# Side-chain replacements in a minibinder against a bacterial SnoaL-like protein

The starting design was a helical minibinder of 63 residues, for which no reliable position was found on its target, a bacterial SnoaL-like domain-containing protein.

Target sequence: MSVAVAAAPQKAMPTEALFERYHVGWTSKDPDLIASLHSADTIFLLHDGSPPIEGREALRDHCRTLFATYDFSMIEGRRLYGADYWVFDWTMVLTLPLAGGEAFIAHVDMVDVVMVNAAGEVVSKDVYPDAQAMAAAFARAGIVR

Starting binder sequence: SKGEDSYALMMMAEAIARARRLKKKGKEGSDDDPLVQALAKLSDEDLDDLEAFVQELKAKLKQ

The two are predicted to dock like this:
């Protein structure tokens, strides 16, 4: 069965398939899967004042630490695919402690811009957080940034 | 394809423009698009960086 029914203009973007595999790494909190889909010279920038994370192994270590340190989930938003990039908006649903051991939930909107090379590897990822929401969440948790 | 790339970049450029308008108007502005709402919460510096990125990609597609 090979009759083309789909409209001619639509998207067979290789980046969509890569996003789907890559996103599983984040939703399953799997640092090895995430790192395996990045290039060796990958650059990951969080746009939160922290320095860039440079290299696949530094990225793997970052993800390992992130998942061990913070309890968060993702609410997915829109995905825009180009030939060698994607844009993904999402909300980090972050559980943080208060003094005395109680917890609260913060929502921080994020926009990811990801560049992909011809080999299908993530070469750069920029994460742009809602700066006010992030600052408010960490201040409420007593985390000095 | 160039058509799909151009559409995605146009949508992103439009979302950025709408986000700037929403940020400038504060509570008097509104926009139902979740992407625009998220972009409007970025710092001005981050939004400038993202816009520069979109313009760079648009320039590459014209070549």
């Amino acid at each position: 069965m090979s009759v083309a029914v789909a409209a001619a203009p639509q998207k067979a973007m290789p980046t969509e398939a890569l996003f789907e595999r890559y996103h599983v790494g984040w939703t399953s909190k799997d640092p090895d899967l995430i790192a395996s889909l990045h290039s060796a010279d990958t650059i990951f920038l969080l746009h939160d004042g922290s320095p860039p994370i440079e290299g696949r192994e530094a990225l793997r270590d970052h993800c390992r630490t992130l998942f061990a340190t913070y309890d968060f989930s993702m609410i997915e938003g829109r995905r825009l695919y180009g030939a060698d990039y994607w844009v993904f908006d999402w909300t980090m649903v972050l559980t943080l402690p208060l003094a005395g051991g109680e917890a609260f939930i913060a929502h921080v909107d994020m926009v990811d811009v990801v560049m992909v090379n011809a080999a299908g590897e993530v070469v750069s990822k920029d994460v742009y957080p809602d700066a006010q929401a992030m600052a408010a969440a960490f201040a409420r948790a007593g985390i000095v940034r | 394809s160039k058509g799909e790339d151009s559409y995605a970049l146009m949508m992103m450029a439009e979302a950025i423009a709408r986000a700037r308008r929403l940020k400038k108007k504060g509570k008097e502005g509104s926009d139902d698009d979740p992407l625009v709402q998220a972009l409007a919460k970025l710092s001005d510096e981050d939004l400038d960086d993202l816009e520069a990125f979109v313009q760079e990609l648009k320039a590459k597609l014209k070549q």

All structures and binding changes were computed, not measured, and reflect how a structure prediction model rated each variant's interface. Each mutant carried replacements in the binder and was compared with its parent, the best design up to that point.

## Helices 2 and 3

F53M, in helix 3, reduced predicted binding. It exchanged an aromatic ring for a flexible, nonpolar side chain, but neither design could be placed reliably on the target, so contacts offered no explanation.

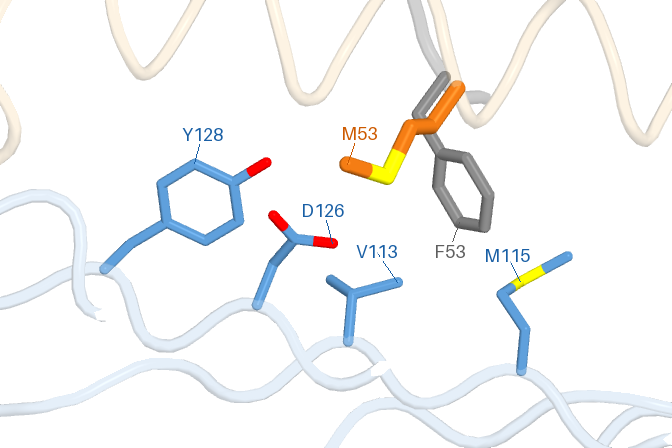
F53M is shown near target V113, M115, D126 and Y128, with the old side chain gray, the new one orange and target residues blue. In every panel, a dashed line is a polar contact in that particular model; the text counts only contacts that most of the models share.

Predicted binding was also weaker with L50K, which put a charge in place of a leucine in the same helix. The binder's position remained uncertain, as did the cause, and the starting design stayed the parent.

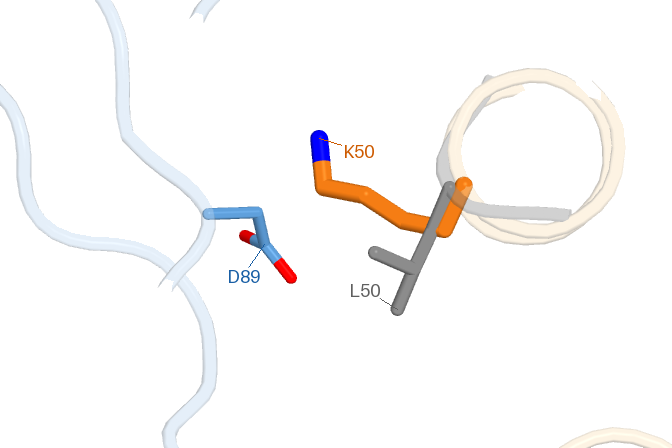
L50K is shown with target D89, the old binder laid onto the new pose.

S6A in helix 1 and A38K in helix 2 together improved predicted binding, and this mutant became the parent. The binder now had a defined position, in which its K38 lay against target strand residues D89, W90 and D109 and formed a salt bridge with D89. Binder A6 made no consistent contact. A lysine suits such an acidic patch, although neither replacement was tested alone.

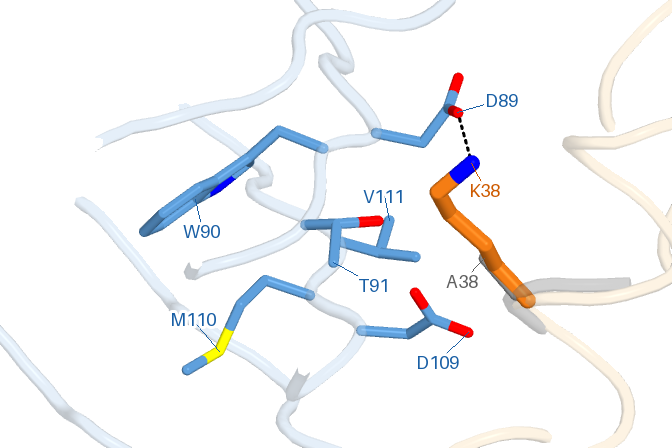
A38K is shown with target D89, W90, T91 and D109.

## The start of helix 1

D5I made predicted binding much weaker. In the parent, binder D5 rested on the target loop at G82 and A83 and hydrogen-bonded to the A83 backbone. An isoleucine side chain cannot make that bond, which may explain why the mutant no longer had a well-defined position.

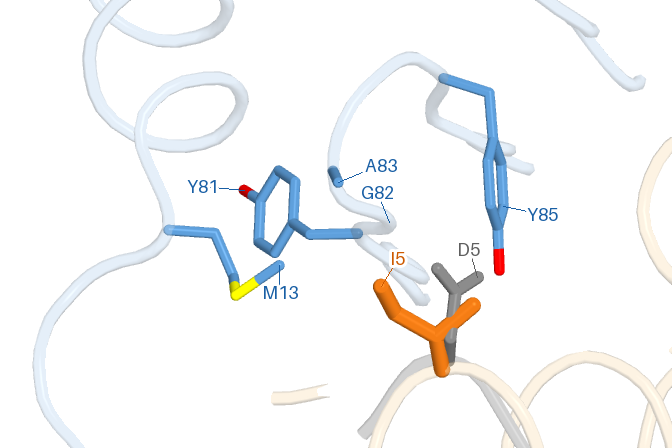
D5I is shown with target G82, A83 and Y85.

With E4Q, predicted binding was much stronger, and the replacement was carried forward. Binder E4 had only grazed target M13 and Y81, whereas Q4 settled against M13. Glutamine is about the size of glutamate but uncharged, and was probably easier to accommodate beside the nonpolar methionine.

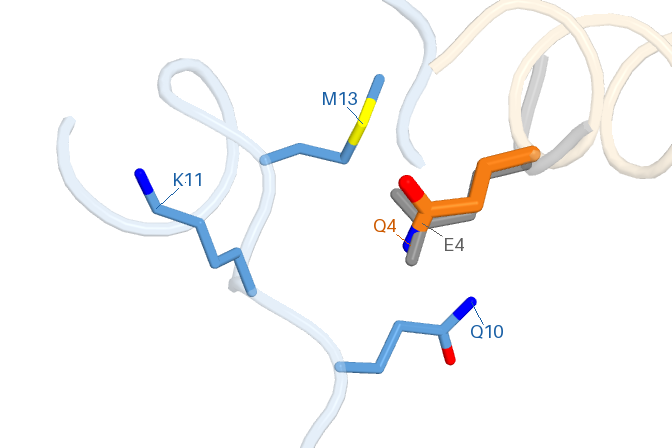
E4Q is shown with target Q10, K11 and M13.

## Helices 1 and 3 along the target's strands

F53K improved predicted binding and was kept. Binder F53 had lain against target Y85, V113 and M115, while K53 reached target D126 and formed a salt bridge. Elsewhere, binder L39 gained contact with target V111, and binder D46 met target H47 with a hydrogen bond. The benefit could have come from the charge pair, these wider adjustments or both.

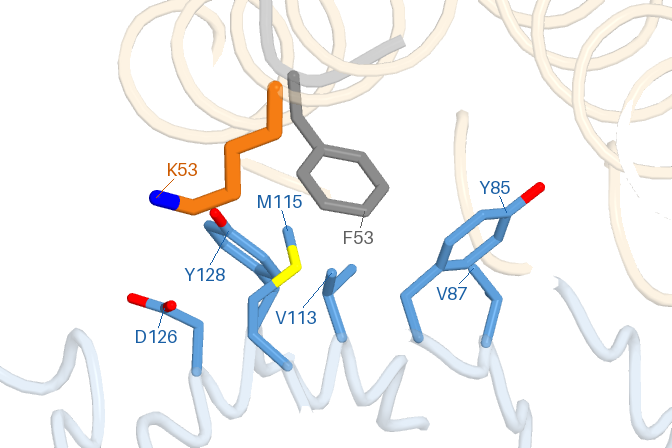
F53K is shown with target Y85, V113, M115 and D126.

L9F, in helix 1, greatly reduced predicted binding. The leucine had fitted against target Y85, which the phenylalanine scarcely reached. Binder D5 also lost its packing and hydrogen bonds with Y85, although binder L50 gained contact with target V113. The bulkier ring appeared to unsettle helix 1 around the tyrosine.

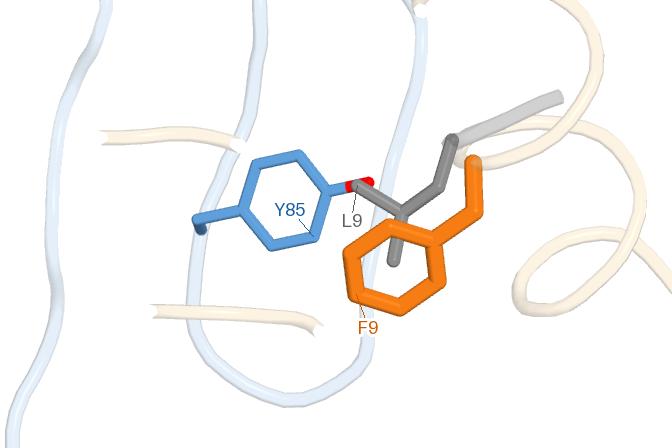
L9F is shown with target Y85.

Predicted binding fell sharply with K53V. The short valine lost the salt bridge to target D126 and only brushed target V113. Binder D46 parted from target H47, and relief of a like-charge approach between binder D49 and target D126 did not compensate. Valine may have been too short to make useful contact from this position.

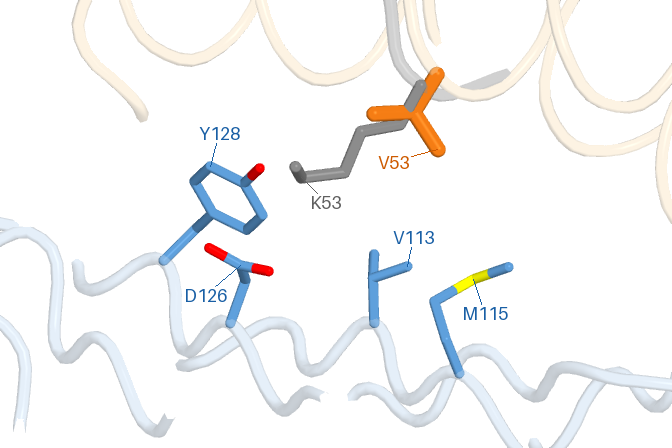
K53V is shown with target V113, M115, D126 and Y128.

## Helix 1 at the target's loops, and helix 3 at target Y128

Q4E, which restored the original glutamate, left predicted binding much weaker. Contact with target M13 gave way to a marginal touch on target Y81, again suggesting that this site preferred a neutral amide to a negative charge.

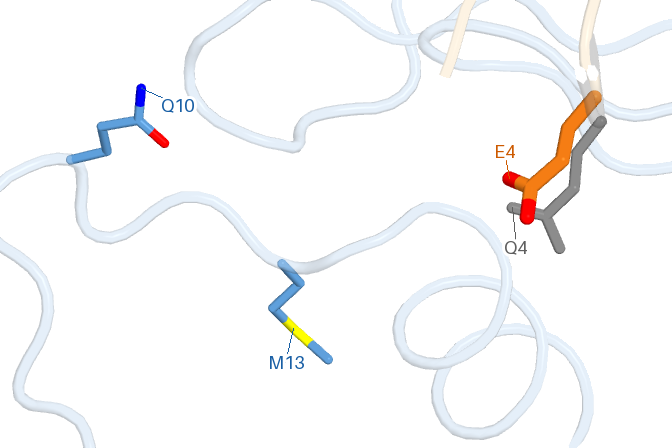
Q4E is shown with target Q10 and M13.

D5N greatly reduced predicted binding. Binder N5 nevertheless kept the aspartate's packing against target G82 and Y85 and its hydrogen bonds to Y85 and the A83 backbone. The visible loss lay elsewhere, between binder D46 and target H47. The charge at position 5 may have mattered, but the local contacts did not explain the result.

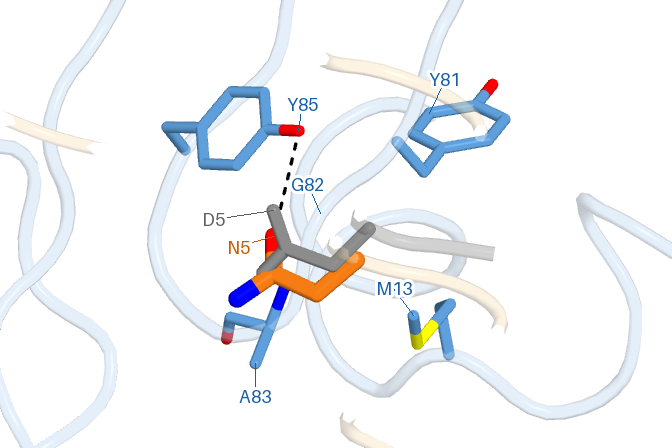
D5N is shown with target G82, A83 and Y85.

Combining D5W with D49I gave much weaker predicted binding. In the parent, D5 hydrogen-bonded to target A83 and Y85, while binder D49 lay against target Y128 and hydrogen-bonded to it, close to the like charge of target D126. With both polar groups gone, the binder could not be placed reliably. This mutant did not separate the effects of the two replacements.

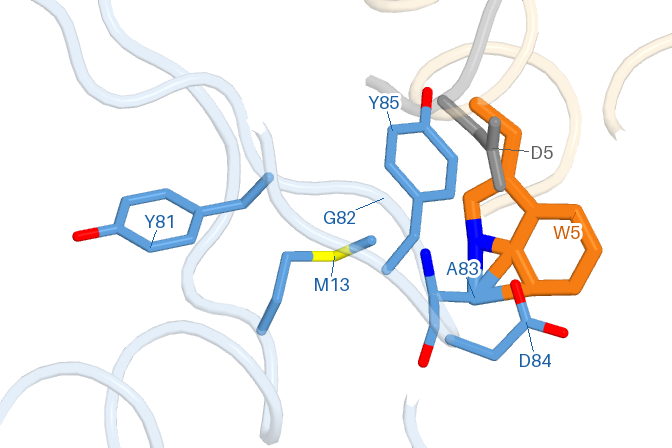
D5W is shown with target G82, A83, D84 and Y85.

L50I strengthened predicted binding, and the mutant became the new parent. Binder I50 retained the leucine's contact with target Y128 and added target V113, suggesting that its branching fitted this surface better. Binder L42 also gained target P129, and binder K53 gained target V113 and M115. The contact between binder D46 and target H47 disappeared, so its loss alone was unlikely to explain the K53V and D5N results.

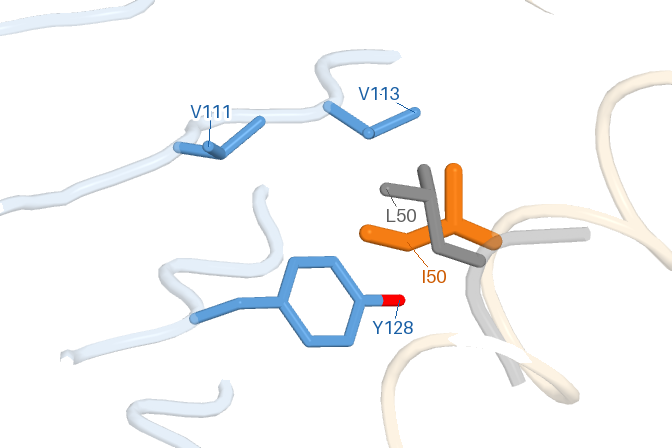
L50I is shown with target V111, V113 and Y128.

On its own, D5W sharply reduced predicted binding. The tryptophan lay against target M13, G82 and A83 but lacked the aspartate's hydrogen bonds and its contact with target Y85. Added bulk apparently could not replace those interactions, even though it removed a negative charge near target D84.

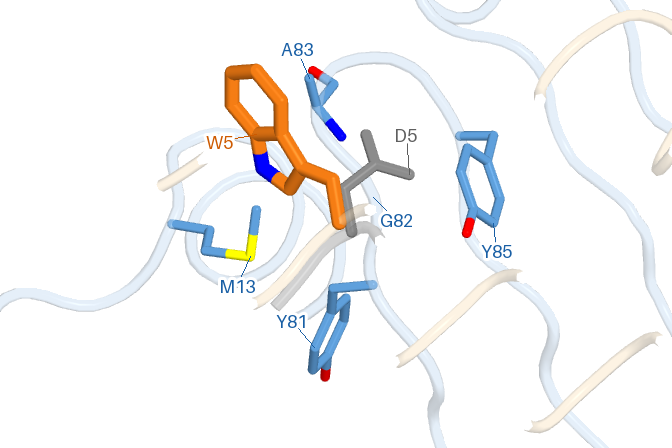
D5W is shown with target M13, G82, A83 and Y85.

## Helices 2 and 3 and the neighboring loops

Predicted binding was much weaker for K38W. The salt bridge to target D89 was no longer possible, and the binder's position became uncertain. A large, uncharged ring was probably a poor match for the acidic patch at target D89 and D109.

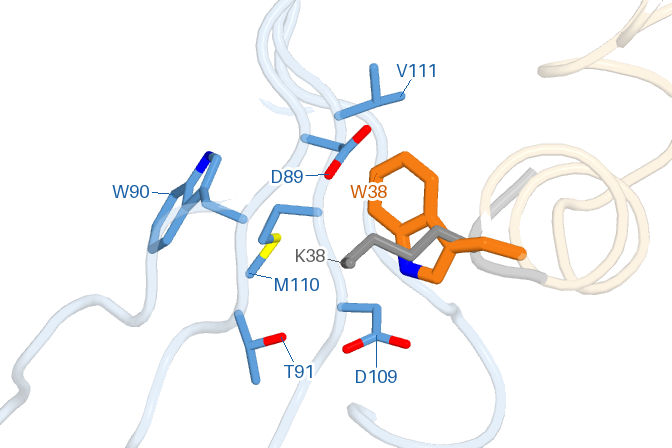
K38W is shown with target D89, W90 and D109.

K53I left predicted binding essentially unchanged, and the parent kept its lysine. Binder I53 stayed against target V113 but gave up target M115 and the D126 salt bridge, so that charge pair was dispensable here. Isoleucine may have compensated through nonpolar contact that valine could hardly make, although the two were tested in different parents.

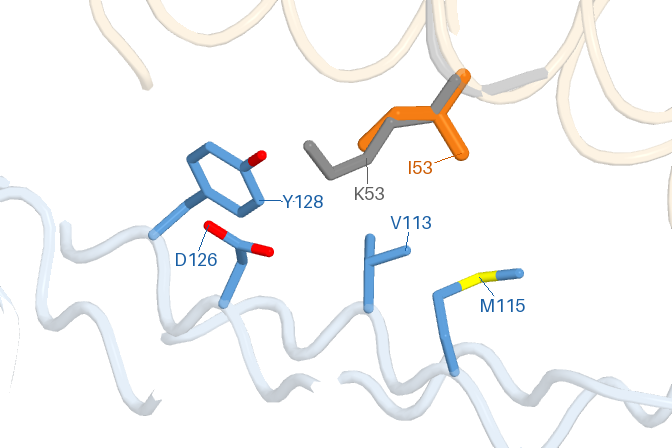
K53I is shown with target V113, M115 and D126.

D33I, in the loop before helix 2, made little difference to predicted binding and was not retained. A salt bridge with target R78 gave way to a glancing contact, suggesting that this charge pair contributed little overall.

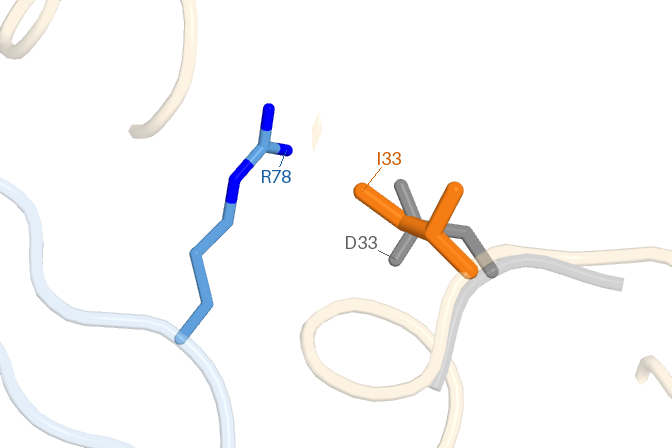
D33I is shown with target R78.

K38I greatly reduced predicted binding. The isoleucine contacted target D89, D109 and V111 but lost target W90 and the salt bridge. Binder L39 also left target V111, and binder K41 no longer packed against target D109. Covering acidic groups without supplying a countercharge was a plausible cause.

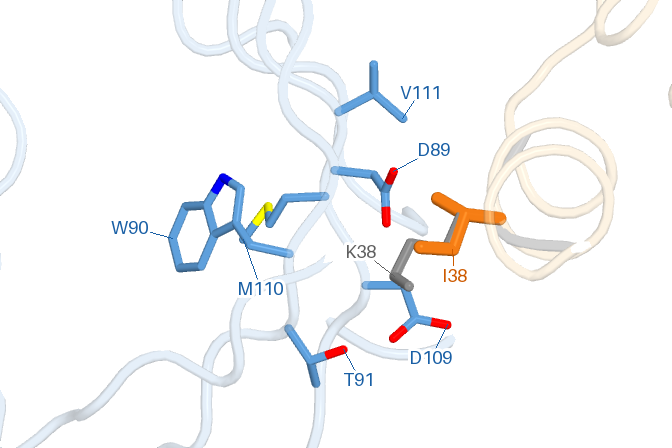
K38I is shown with target D89, W90, D109 and V111.

With K38R, predicted binding was about the same, and the parent was kept. The arginine preserved the lysine's contacts and added a salt bridge to target D109 and hydrogen bonds to target T91 and the W90 backbone, while binder K41 lost its packing on D109. Positive charge seemed to be the main requirement, since the extra bonds brought no net gain.

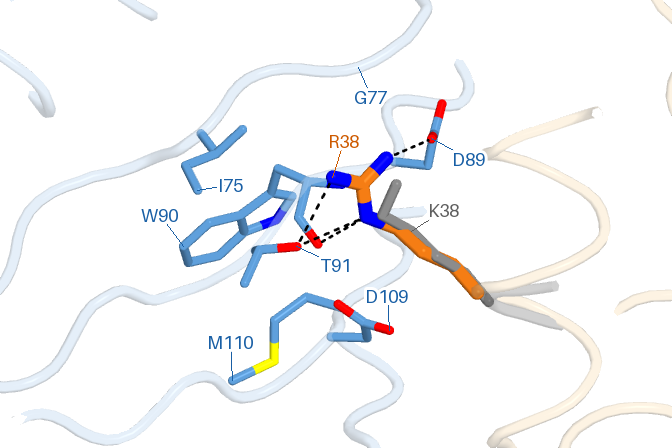
K38R is shown with target D89, W90, T91 and D109.

L42E, in the loop after helix 2, made predicted binding much weaker. The glutamate kept the leucine's contact with target Y128 but lost target P129. Binder I50 also left target V113, and binder D5 lost its packing and backbone hydrogen bond with target Y85. A charge on this largely nonpolar patch may have shifted the whole binder.

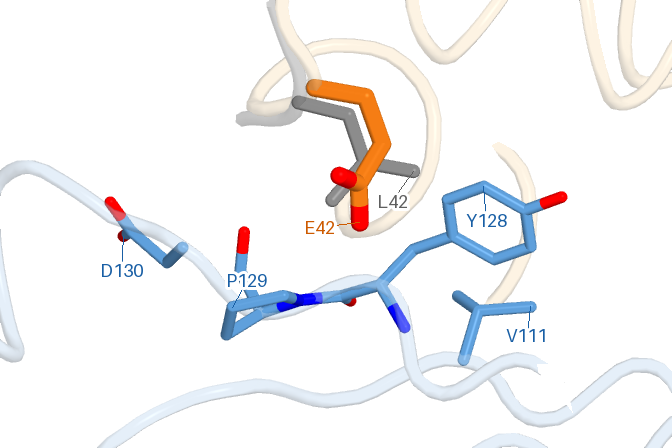
L42E is shown with target V111, Y128, P129 and D130.

## The whole interface

The best design was the L50I mutant, which also carried E4Q, S6A, A38K and F53K. Its predicted binding was much stronger than that of the starting design, and its interface was modelled with confidence.

Final binder sequence: SKGQDAYALMMMAEAIARARRLKKKGKEGSDDDPLVQKLAKLSDEDLDDIEAKVQELKAKLKQ

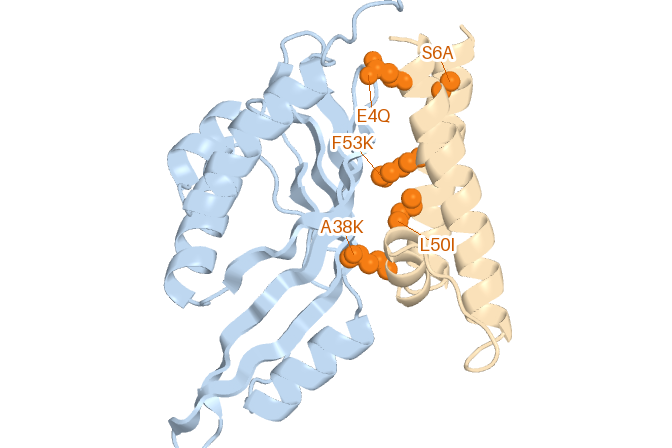
The final complex is shown with the target pale blue, the binder pale orange and the side chains that differ from the start as orange spheres.

In binder helix 1, the predictions favored neutral glutamine at position 4 against target M13, aspartate at 5 to hydrogen-bond with target A83 and Y85, and leucine at 9 against that same tyrosine. In helix 2, they favored lysine or arginine at 38, facing target D89 and D109. Nonpolar side chains suited the surface formed by target V113, Y128 and P129, with leucine at binder position 42 and isoleucine at 50. Binder position 53 accepted either a lysine reaching target D126 or an isoleucine resting on target V113, and the salt bridge from position 33 was optional.

The predictions argued against glutamate at binder positions 4 and 42, phenylalanine at 9, nonpolar side chains at 38 and valine at 53. They also disfavored every replacement tried for binder D5, even the closely related asparagine.